# Redesigning a nanobody against a Phenylobacterium peptidase

The target is a peptidoglycan DD-metalloendopeptidase family protein from Phenylobacterium sp.

Target sequence: REHEGVDYVATAGQTVTAPISGYVSKIGYAYPDDQTLRFVEIDNPALHLTARVFYVDPGVAVGDAVAIGHPIGAAHSLQQRYRGITDHVHLEIAEAGQKVDAQRLILARNETVPVEAAGD

Starting nanobody, numbered sequentially: QVQLQESGGGLVQAGGSLRLSCAAAGRTSSILTVGWFRQAPGKEREFVGTMFLEVGKTYYADSVKGRFIISRDNAKNTVYLQMNSLKPEDTAVYYCAAKLDSDSTGWGYYYWGQGTQVTVSS

The two are predicted to dock like this:
Amino acid sequence: REHEGVDYVATAGQTVTAPISGYVSKIGYAYPDDQTLRFVEIDNPALHLTARVFYVDPGVAVGDAVAIGHPIGAAHSLQQRYRGITDHVHLEIAEAGQKVDAQRLILARNETVPVEAAGD
Amino acid sequence: QVQLQESGGGLVQAGGSLRLSCAAAGRTSSILTVGWFRQAPGKEREFVGTMFLEVGKTYYADSVKGRFIISRDNAKNTVYLQMNSLKPEDTAVYYCAAKLDSDSTGWGYYYWGQGTQVTVSS
Repeated sequence: REHEGVDYVATAGQTVTAPISGYVSKIGYAYPDDQTLRFVEIDNPALHLTARVFYVDPGVAVGDAVAIGHPIGAAHSLQQRYRGITDHVHLEIAEAGQKVDAQRLILARNETVPVEAAGD
Repeated sequence: QVQLQESGGGLVQAGGSLRLSCAAAGRTSSILTVGWFRQAPGKEREFVGTMFLEVGKTYYADSVKGRFIISRDNAKNTVYLQMNSLKPEDTAVYYCAAKLDSDSTGWGYYYWGQGTQVTVSS
């Protein structure tokens, strides 16, 4: 399967935390044909960033404020859809509506203000 | 497609109040939030506050918290920014912006108004 984003190993039921601060803007589905695999979307309008964390049973609701590191739910097992795969969560980040390298942005946030617009 | 128009800007004395309006037209049913931003000359655009339309929750930047209030007209596609206890540093062009939801294959988009000038004199 081709992915745009970053995968983090996570045992089913493991607590998943917010990768950015912001406001929960959407609880959605990773695939149109599967209502068991969901995502939490967090919007940070001050930084022009939006993050989606996939394969999470949500522990938050649309409109909630979250800080970076705040629990947002629990990892959902991927075994029903992808037998034998290592269970993980998947992170995607967009800046101004364009997907960007999530790992680079996460590292930059540890030390500085948000980076300028970037490509994949 | 969504079009946004701000109104209500003007000149006001420090300590005064002003109410801005953001009227939305077009495909307004897909709007998730309406936010307010401002930009002073020579500065980057700054987030002021936002309202989630479905649940009515509001959030504000620290610089305006307790002084600015976002509200909505129940009958229509208009969001307001009530600005109280205004300071000269609140002088800026104020923009409203709508974040629209998209399906699971796309990302939300911000649509911007043209802006309205607010000038706070000492």

Every structure and outcome here is a computed prediction, untested by experiment.

## Thr58→Lys/Gly108→Ser

Would Thr58→Lys/Gly108→Ser compromise the binder's hold on the target? Unlikely; the predicted hold tightens, and this candidate becomes the parent sequence.

Position 58 in CDR2 makes no lasting contact before or after. In CDR3, Ser108 brushes the target's Glu41 and Arg52, which glycine does not engage. A hydroxyl may suit these charged neighbours, but neither replacement can be credited alone.

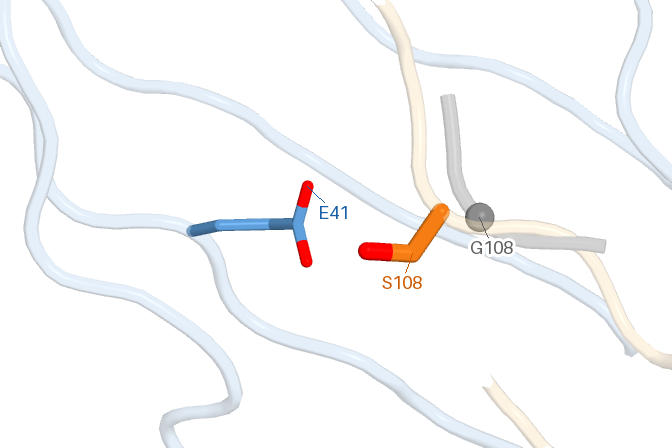
Gly108→Ser near target Glu41, with the old residue gray, the new orange and the target blue. In every panel, a dashed line is a polar contact in that particular model; the text counts only contacts that most of the models share.

## Lys57→Leu

Does Lys57→Leu hurt or help binding? It is predicted to hurt badly.

Both side chains rest against target Gly63, but only lysine forms a salt bridge from CDR2 to target Asp64. Losing that charge pair probably outweighs the contacts gained elsewhere.

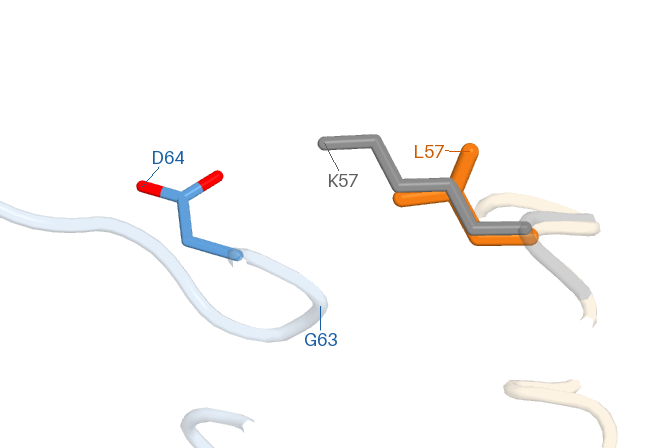
Lys57→Leu beside target Gly63 and Asp64.

## Phe52→Ile

How does Phe52→Ile affect the favourability of binding? The prediction hardly moves, and the parent sequence stays.

In CDR2, phenylalanine covers the target's Tyr23, Val62 and Gly63, while the smaller isoleucine reaches only Gly63. New contacts elsewhere may compensate, including binder Glu54 against target Val62.

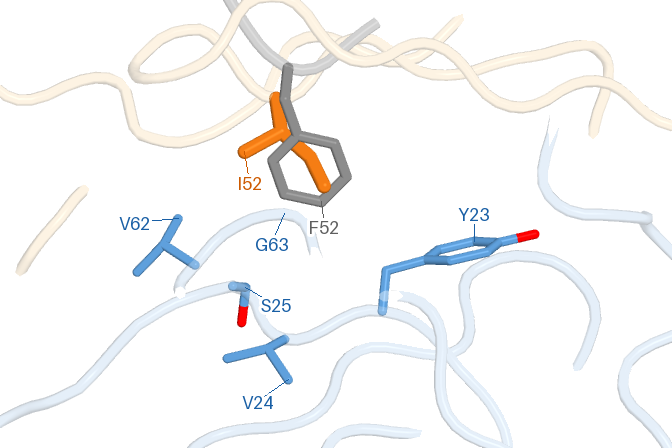
Phe52→Ile among target Tyr23, Val62 and Gly63.

## Leu32→Phe/Tyr110→Phe

Would Leu32→Phe/Tyr110→Phe loosen the binder's hold? Yes, the predicted loss is large.

In the parent sequence, CDR1's Leu32 lies against target Ser25, and CDR3's Tyr110 hydrogen-bonds to target Asp43. The candidate cannot be placed reliably. Extra bulk at 32 or the missing hydroxyl at 110 could be responsible.

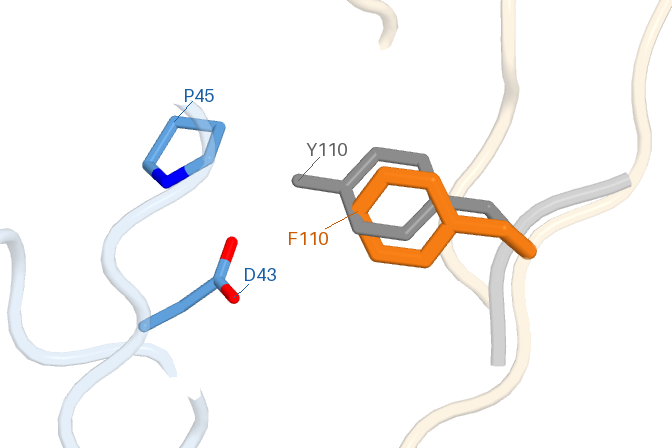
Tyr110→Phe overlaid on the earlier pose, near target Asp43 and Pro45.

## Ser102→Ile

Does Ser102→Ile help or hurt binding? It helps in the prediction and joins the parent sequence.

Serine hydrogen-bonds to the target's Lys26 and Arg52, whereas isoleucine has no steady partner. However, the backbone of binder Asp103 now bonds to Lys26, binder Ser104 pairs backbones with target Tyr29, and framework Arg45 bonds to target His48. The branched side chain may favour a better-fitting shape of CDR3.

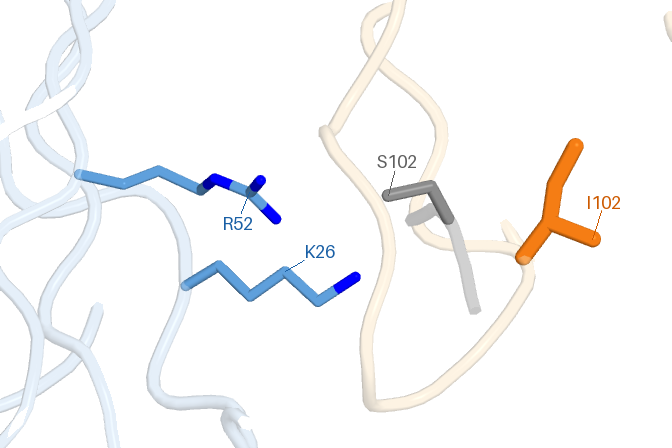
Ser102→Ile near target Lys26 and Arg52.

## Phe52→Met

What does Phe52→Met do to the favourability of binding? The computed favourability drops sharply.

Methionine keeps the target's Tyr23 and Gly63 but trades Val24 and Val62 for Ser25, and binder Lys57 loses its salt bridge. Since isoleucine is tolerated in an earlier parent sequence, the trouble may be methionine's flexibility more than the missing ring.

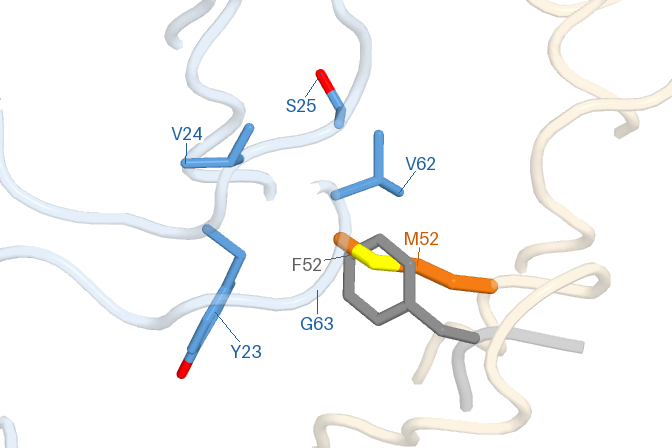
Phe52→Met among target Tyr23, Val24, Ser25, Val62 and Gly63.

## Tyr59→Trp/Gly106→Asp

Would Tyr59→Trp/Gly106→Asp weaken the hold? Yes, it is expected to weaken greatly.

CDR2's Tyr59 ordinarily sits against the target's Tyr23 and Ala65 and hydrogen-bonds to the backbone of Gly63. In CDR3, Gly106 bonds through its backbone to target Lys26. No dependable complex emerges with the replacements, perhaps because one or both larger residues do not fit.

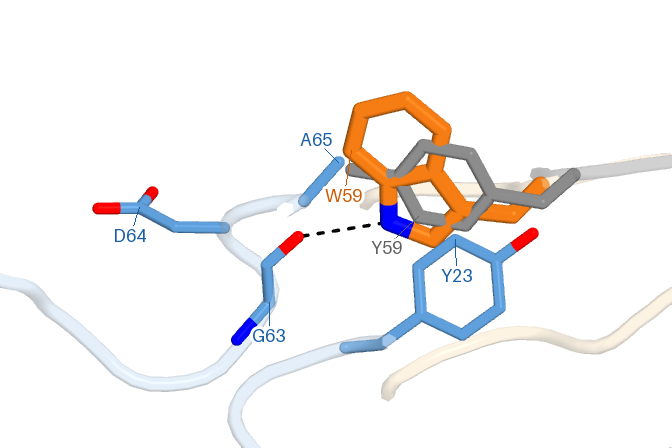
Tyr59→Trp beside target Tyr23, Gly63 and Ala65.

## Asp103→Gln

Does Asp103→Gln hurt or help binding? It is predicted to hurt.

Aspartate's backbone hydrogen bond to target Lys26 gives way to a glancing contact, and neighbouring Ser104 loses target Tyr29. The aspartate side chain may help hold CDR3 in position for these bonds.

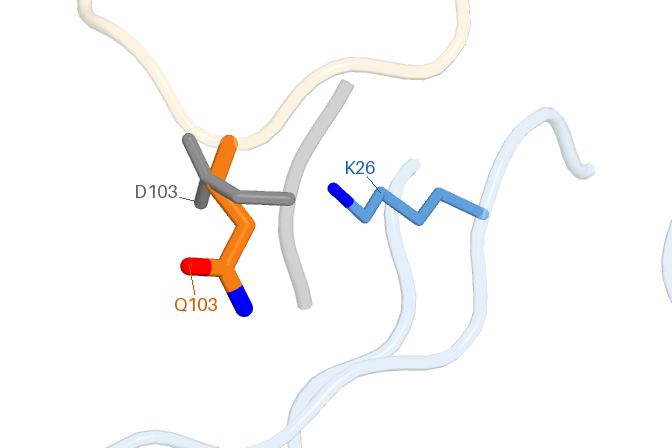
Asp103→Gln near target Lys26.

## Leu32→Ile

How does Leu32→Ile change the favourability of binding? Predicted favourability rises greatly, and the replacement is carried forward.

Leucine only grazes target Ser25 in this parent sequence, while isoleucine settles against it. Elsewhere, binder Lys58 gains a backbone pairing with target Ala118 and a salt bridge to target Asp120, and binder Tyr59 bonds to the backbone of target Ala65. Branching closer to the backbone may let the whole nanobody seat better.

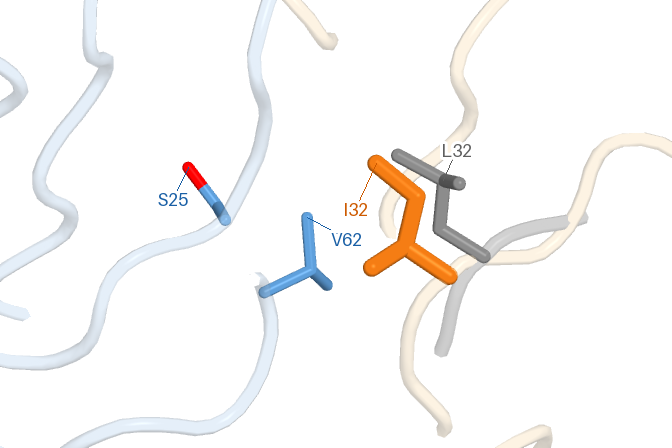
Leu32→Ile near target Ser25 and Val62.

## Asp101→Asn/Ser104→Gly

Would Asp101→Asn/Ser104→Gly compromise the hold? Yes, severely, according to the prediction.

Asn101 still hydrogen-bonds to target Lys26 but cannot keep aspartate's salt bridge. Gly104 loses serine's backbone pairing with target Tyr29. Lost charge and a floppier CDR3 are both plausible causes.

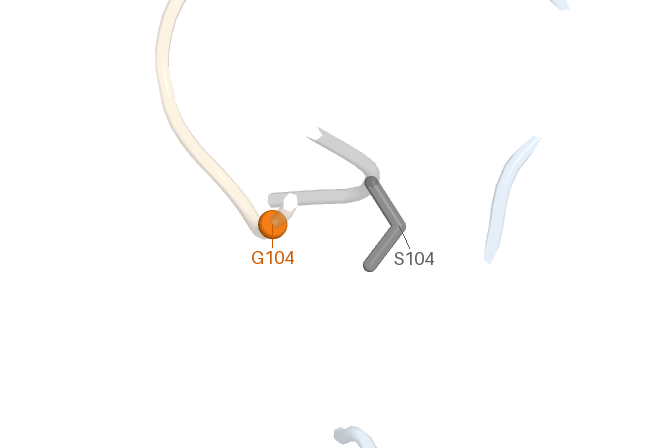
Ser104→Gly, with the old binder overlaid on the new pose and no target residue close enough to draw.

## Tyr59→Glu/Tyr110→Lys

Does Tyr59→Glu/Tyr110→Lys help or hurt? It hurts predicted binding substantially.

By now, binder Tyr59 also lies against the target's Glu116 and Ala117, while binder Tyr110 bonds to target Asp43. Lysine might seem a good partner for that aspartate, but with both rings exchanged for charges, the candidate finds no convincing position.

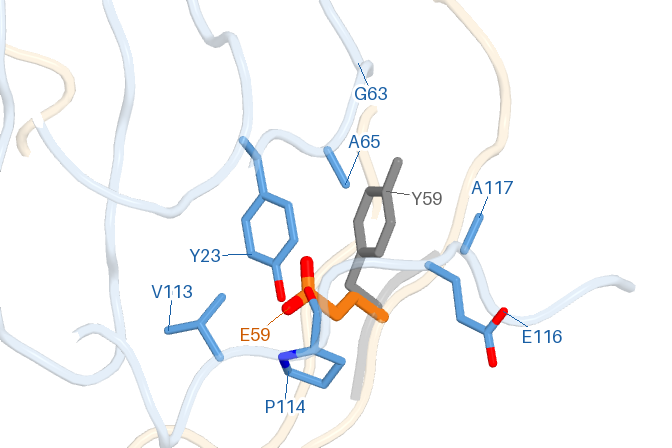
Tyr59→Glu overlaid on the earlier pose, near target Tyr23, Ala65 and Glu116.

## Tyr59→Asp

How is the favourability of binding affected by Tyr59→Asp? It is predicted to fall steeply.

The resulting complex is uncertain, but this lone replacement shows that position 59 matters. Aspartate is probably too short to reproduce tyrosine's packing or its bonds to the target backbone at Gly63 and Ala65. It would also bring negative charge near target Asp64 and Glu116.

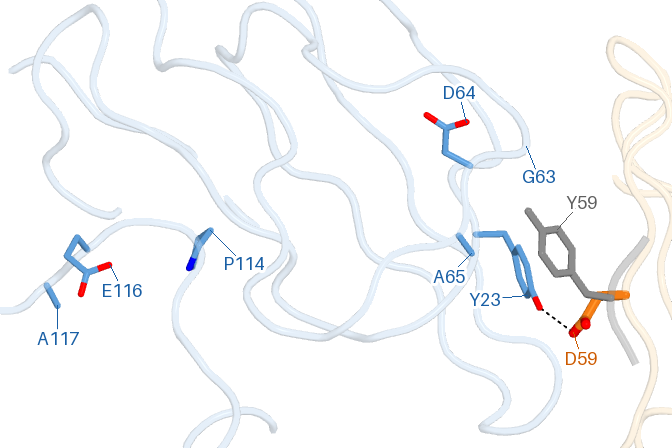
Tyr59→Asp among target Tyr23, Asp64 and Glu116.

## Tyr59→Asp/Ser104→Pro

Would Tyr59→Asp/Ser104→Pro loosen the hold? Yes, the modelled hold is far weaker.

Proline lacks a backbone NH and could disturb Ser104's pairing with target Tyr29. However, there is no trustworthy structure to inspect, and Asp59 is damaging alone, so proline's own effect is unknown.

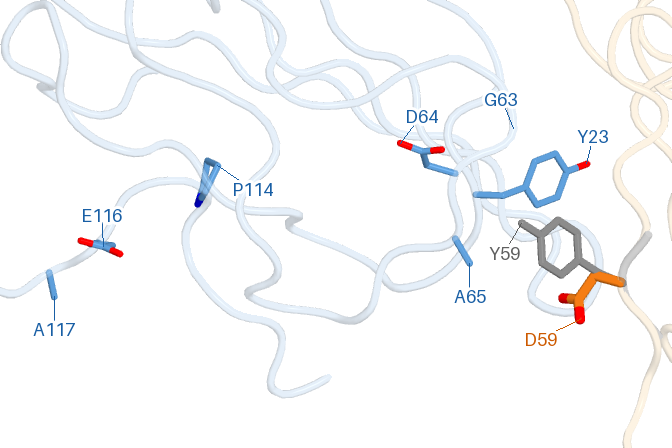
Tyr59→Asp beside target Tyr23, Gly63 and Ala65.

## Lys57→Arg/Tyr59→Glu

Does Lys57→Arg/Tyr59→Glu hurt or help binding? It is expected to hurt a great deal.

Arginine could in principle preserve lysine's salt bridge to target Asp64, though this candidate's placement is unresolved. Suspicion falls on glutamate, which again swaps the Tyr59 ring for an acid in acidic surroundings.

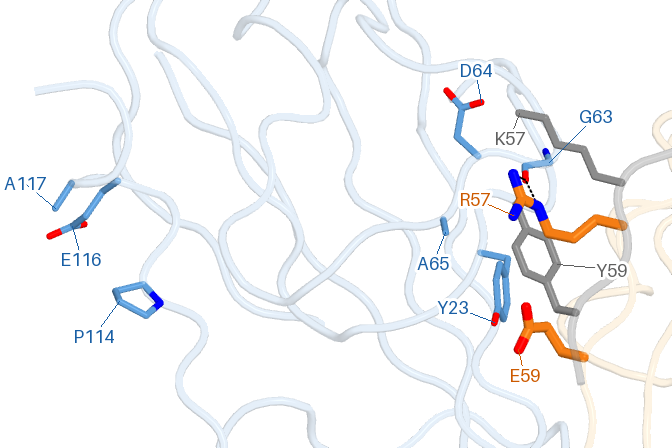
Lys57→Arg/Tyr59→Glu near target Tyr23, Asp64 and Glu116.

## Thr105→Asp

What happens to the favourability of binding with Thr105→Asp? It goes down in the prediction.

In CDR3, threonine nestles against the target's Tyr29, Tyr31 and Pro32, and its backbone bonds to target Arg52. Aspartate maintains none of this, probably because a carboxylate is costly to bury against those rings.

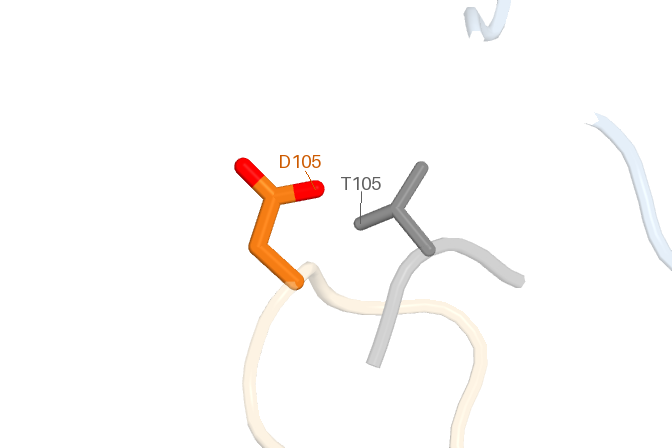
Thr105→Asp, with the old binder overlaid on the new pose and no target residue near enough to show.

## Phe52→Trp/Ser104→Tyr

Would Phe52→Trp/Ser104→Tyr weaken the hold? Yes, a large loss is predicted.

Binder Phe52 fits against the target's Tyr23, Val24, Val62 and Gly63, and binder Ser104 lies backbone to backbone with target Tyr29. Larger rings could crowd either site, but the complex is too uncertain to say which.

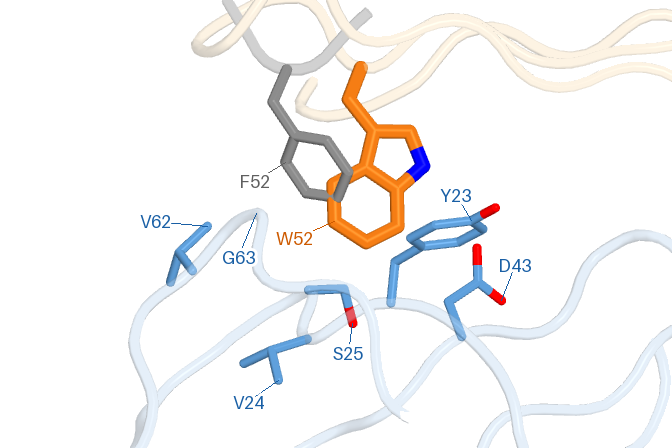
Phe52→Trp among target Tyr23, Val24, Val62 and Gly63.

## Phe52→Gln/Tyr59→Trp

Does Phe52→Gln/Tyr59→Trp help or hurt? Predicted binding suffers heavily.

Both original rings touch target Tyr23, and no reliable arrangement is found once they are replaced. Glutamine may be too polar for its patch, while tryptophan is bulkier than tyrosine and lacks its hydroxyl. Either could be the cause.

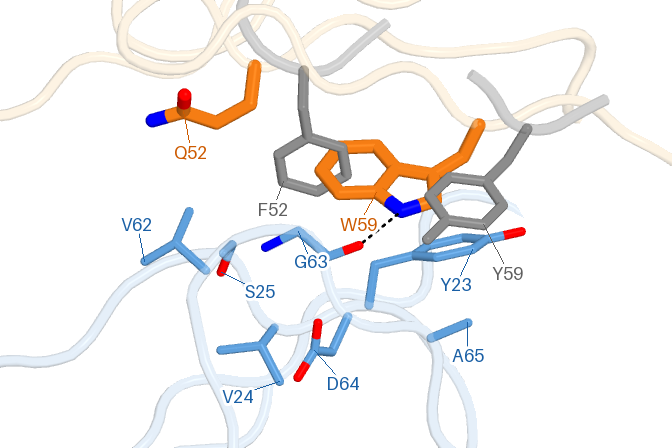
Phe52→Gln/Tyr59→Trp near target Tyr23, Val62, Gly63 and Ala65.

## What this target wants from a binder

The best design carries Leu32→Ile/Thr58→Lys/Ser102→Ile/Gly108→Ser and is predicted, with a confidently modelled interface, to bind far better than the starting nanobody.

Final sequence: QVQLQESGGGLVQAGGSLRLSCAAAGRTSSIITVGWFRQAPGKEREFVGTMFLEVGKKYYADSVKGRFIISRDNAKNTVYLQMNSLKPEDTAVYYCAAKLDIDSTGWSYYYWGQGTQVTVSS

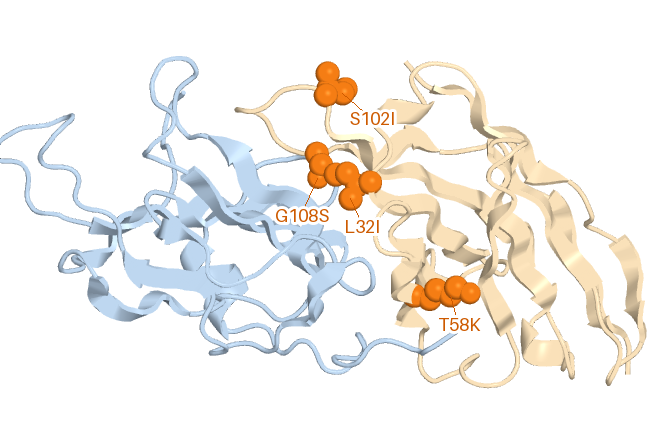
The final complex, with the target pale blue, the binder pale orange and the changed side chains as orange spheres.

In CDR2, the predictions favour tyrosine at 59, combining ring packing with hydrogen bonds to the target backbone, and lysine at 57 opposite target Asp64. Lys58 adds a salt bridge to target Asp120. Position 52 suits phenylalanine, with isoleucine tolerated in the one setting tried.

In CDR3, they favour keeping Asp103 and Thr105, in a loop whose backbone bonds to the target's Lys26, Tyr29 and Arg52. Binder Asp101 pairs with target Lys26, Ser108 with target Glu41, and Lys99 and Tyr110 with target Asp43, while Trp107 lies across the target strands around Arg52 and Glu92. None of these latter binder positions is tested alone. Isoleucine is preferred at 32 and 102, apparently for its influence on contacts elsewhere.

The predictions argue against acids at 59 or 105, leucine at 57 and methionine at 52. Larger aromatics at 32, 52, 59 or 104 also look risky, although that evidence comes only from paired replacements.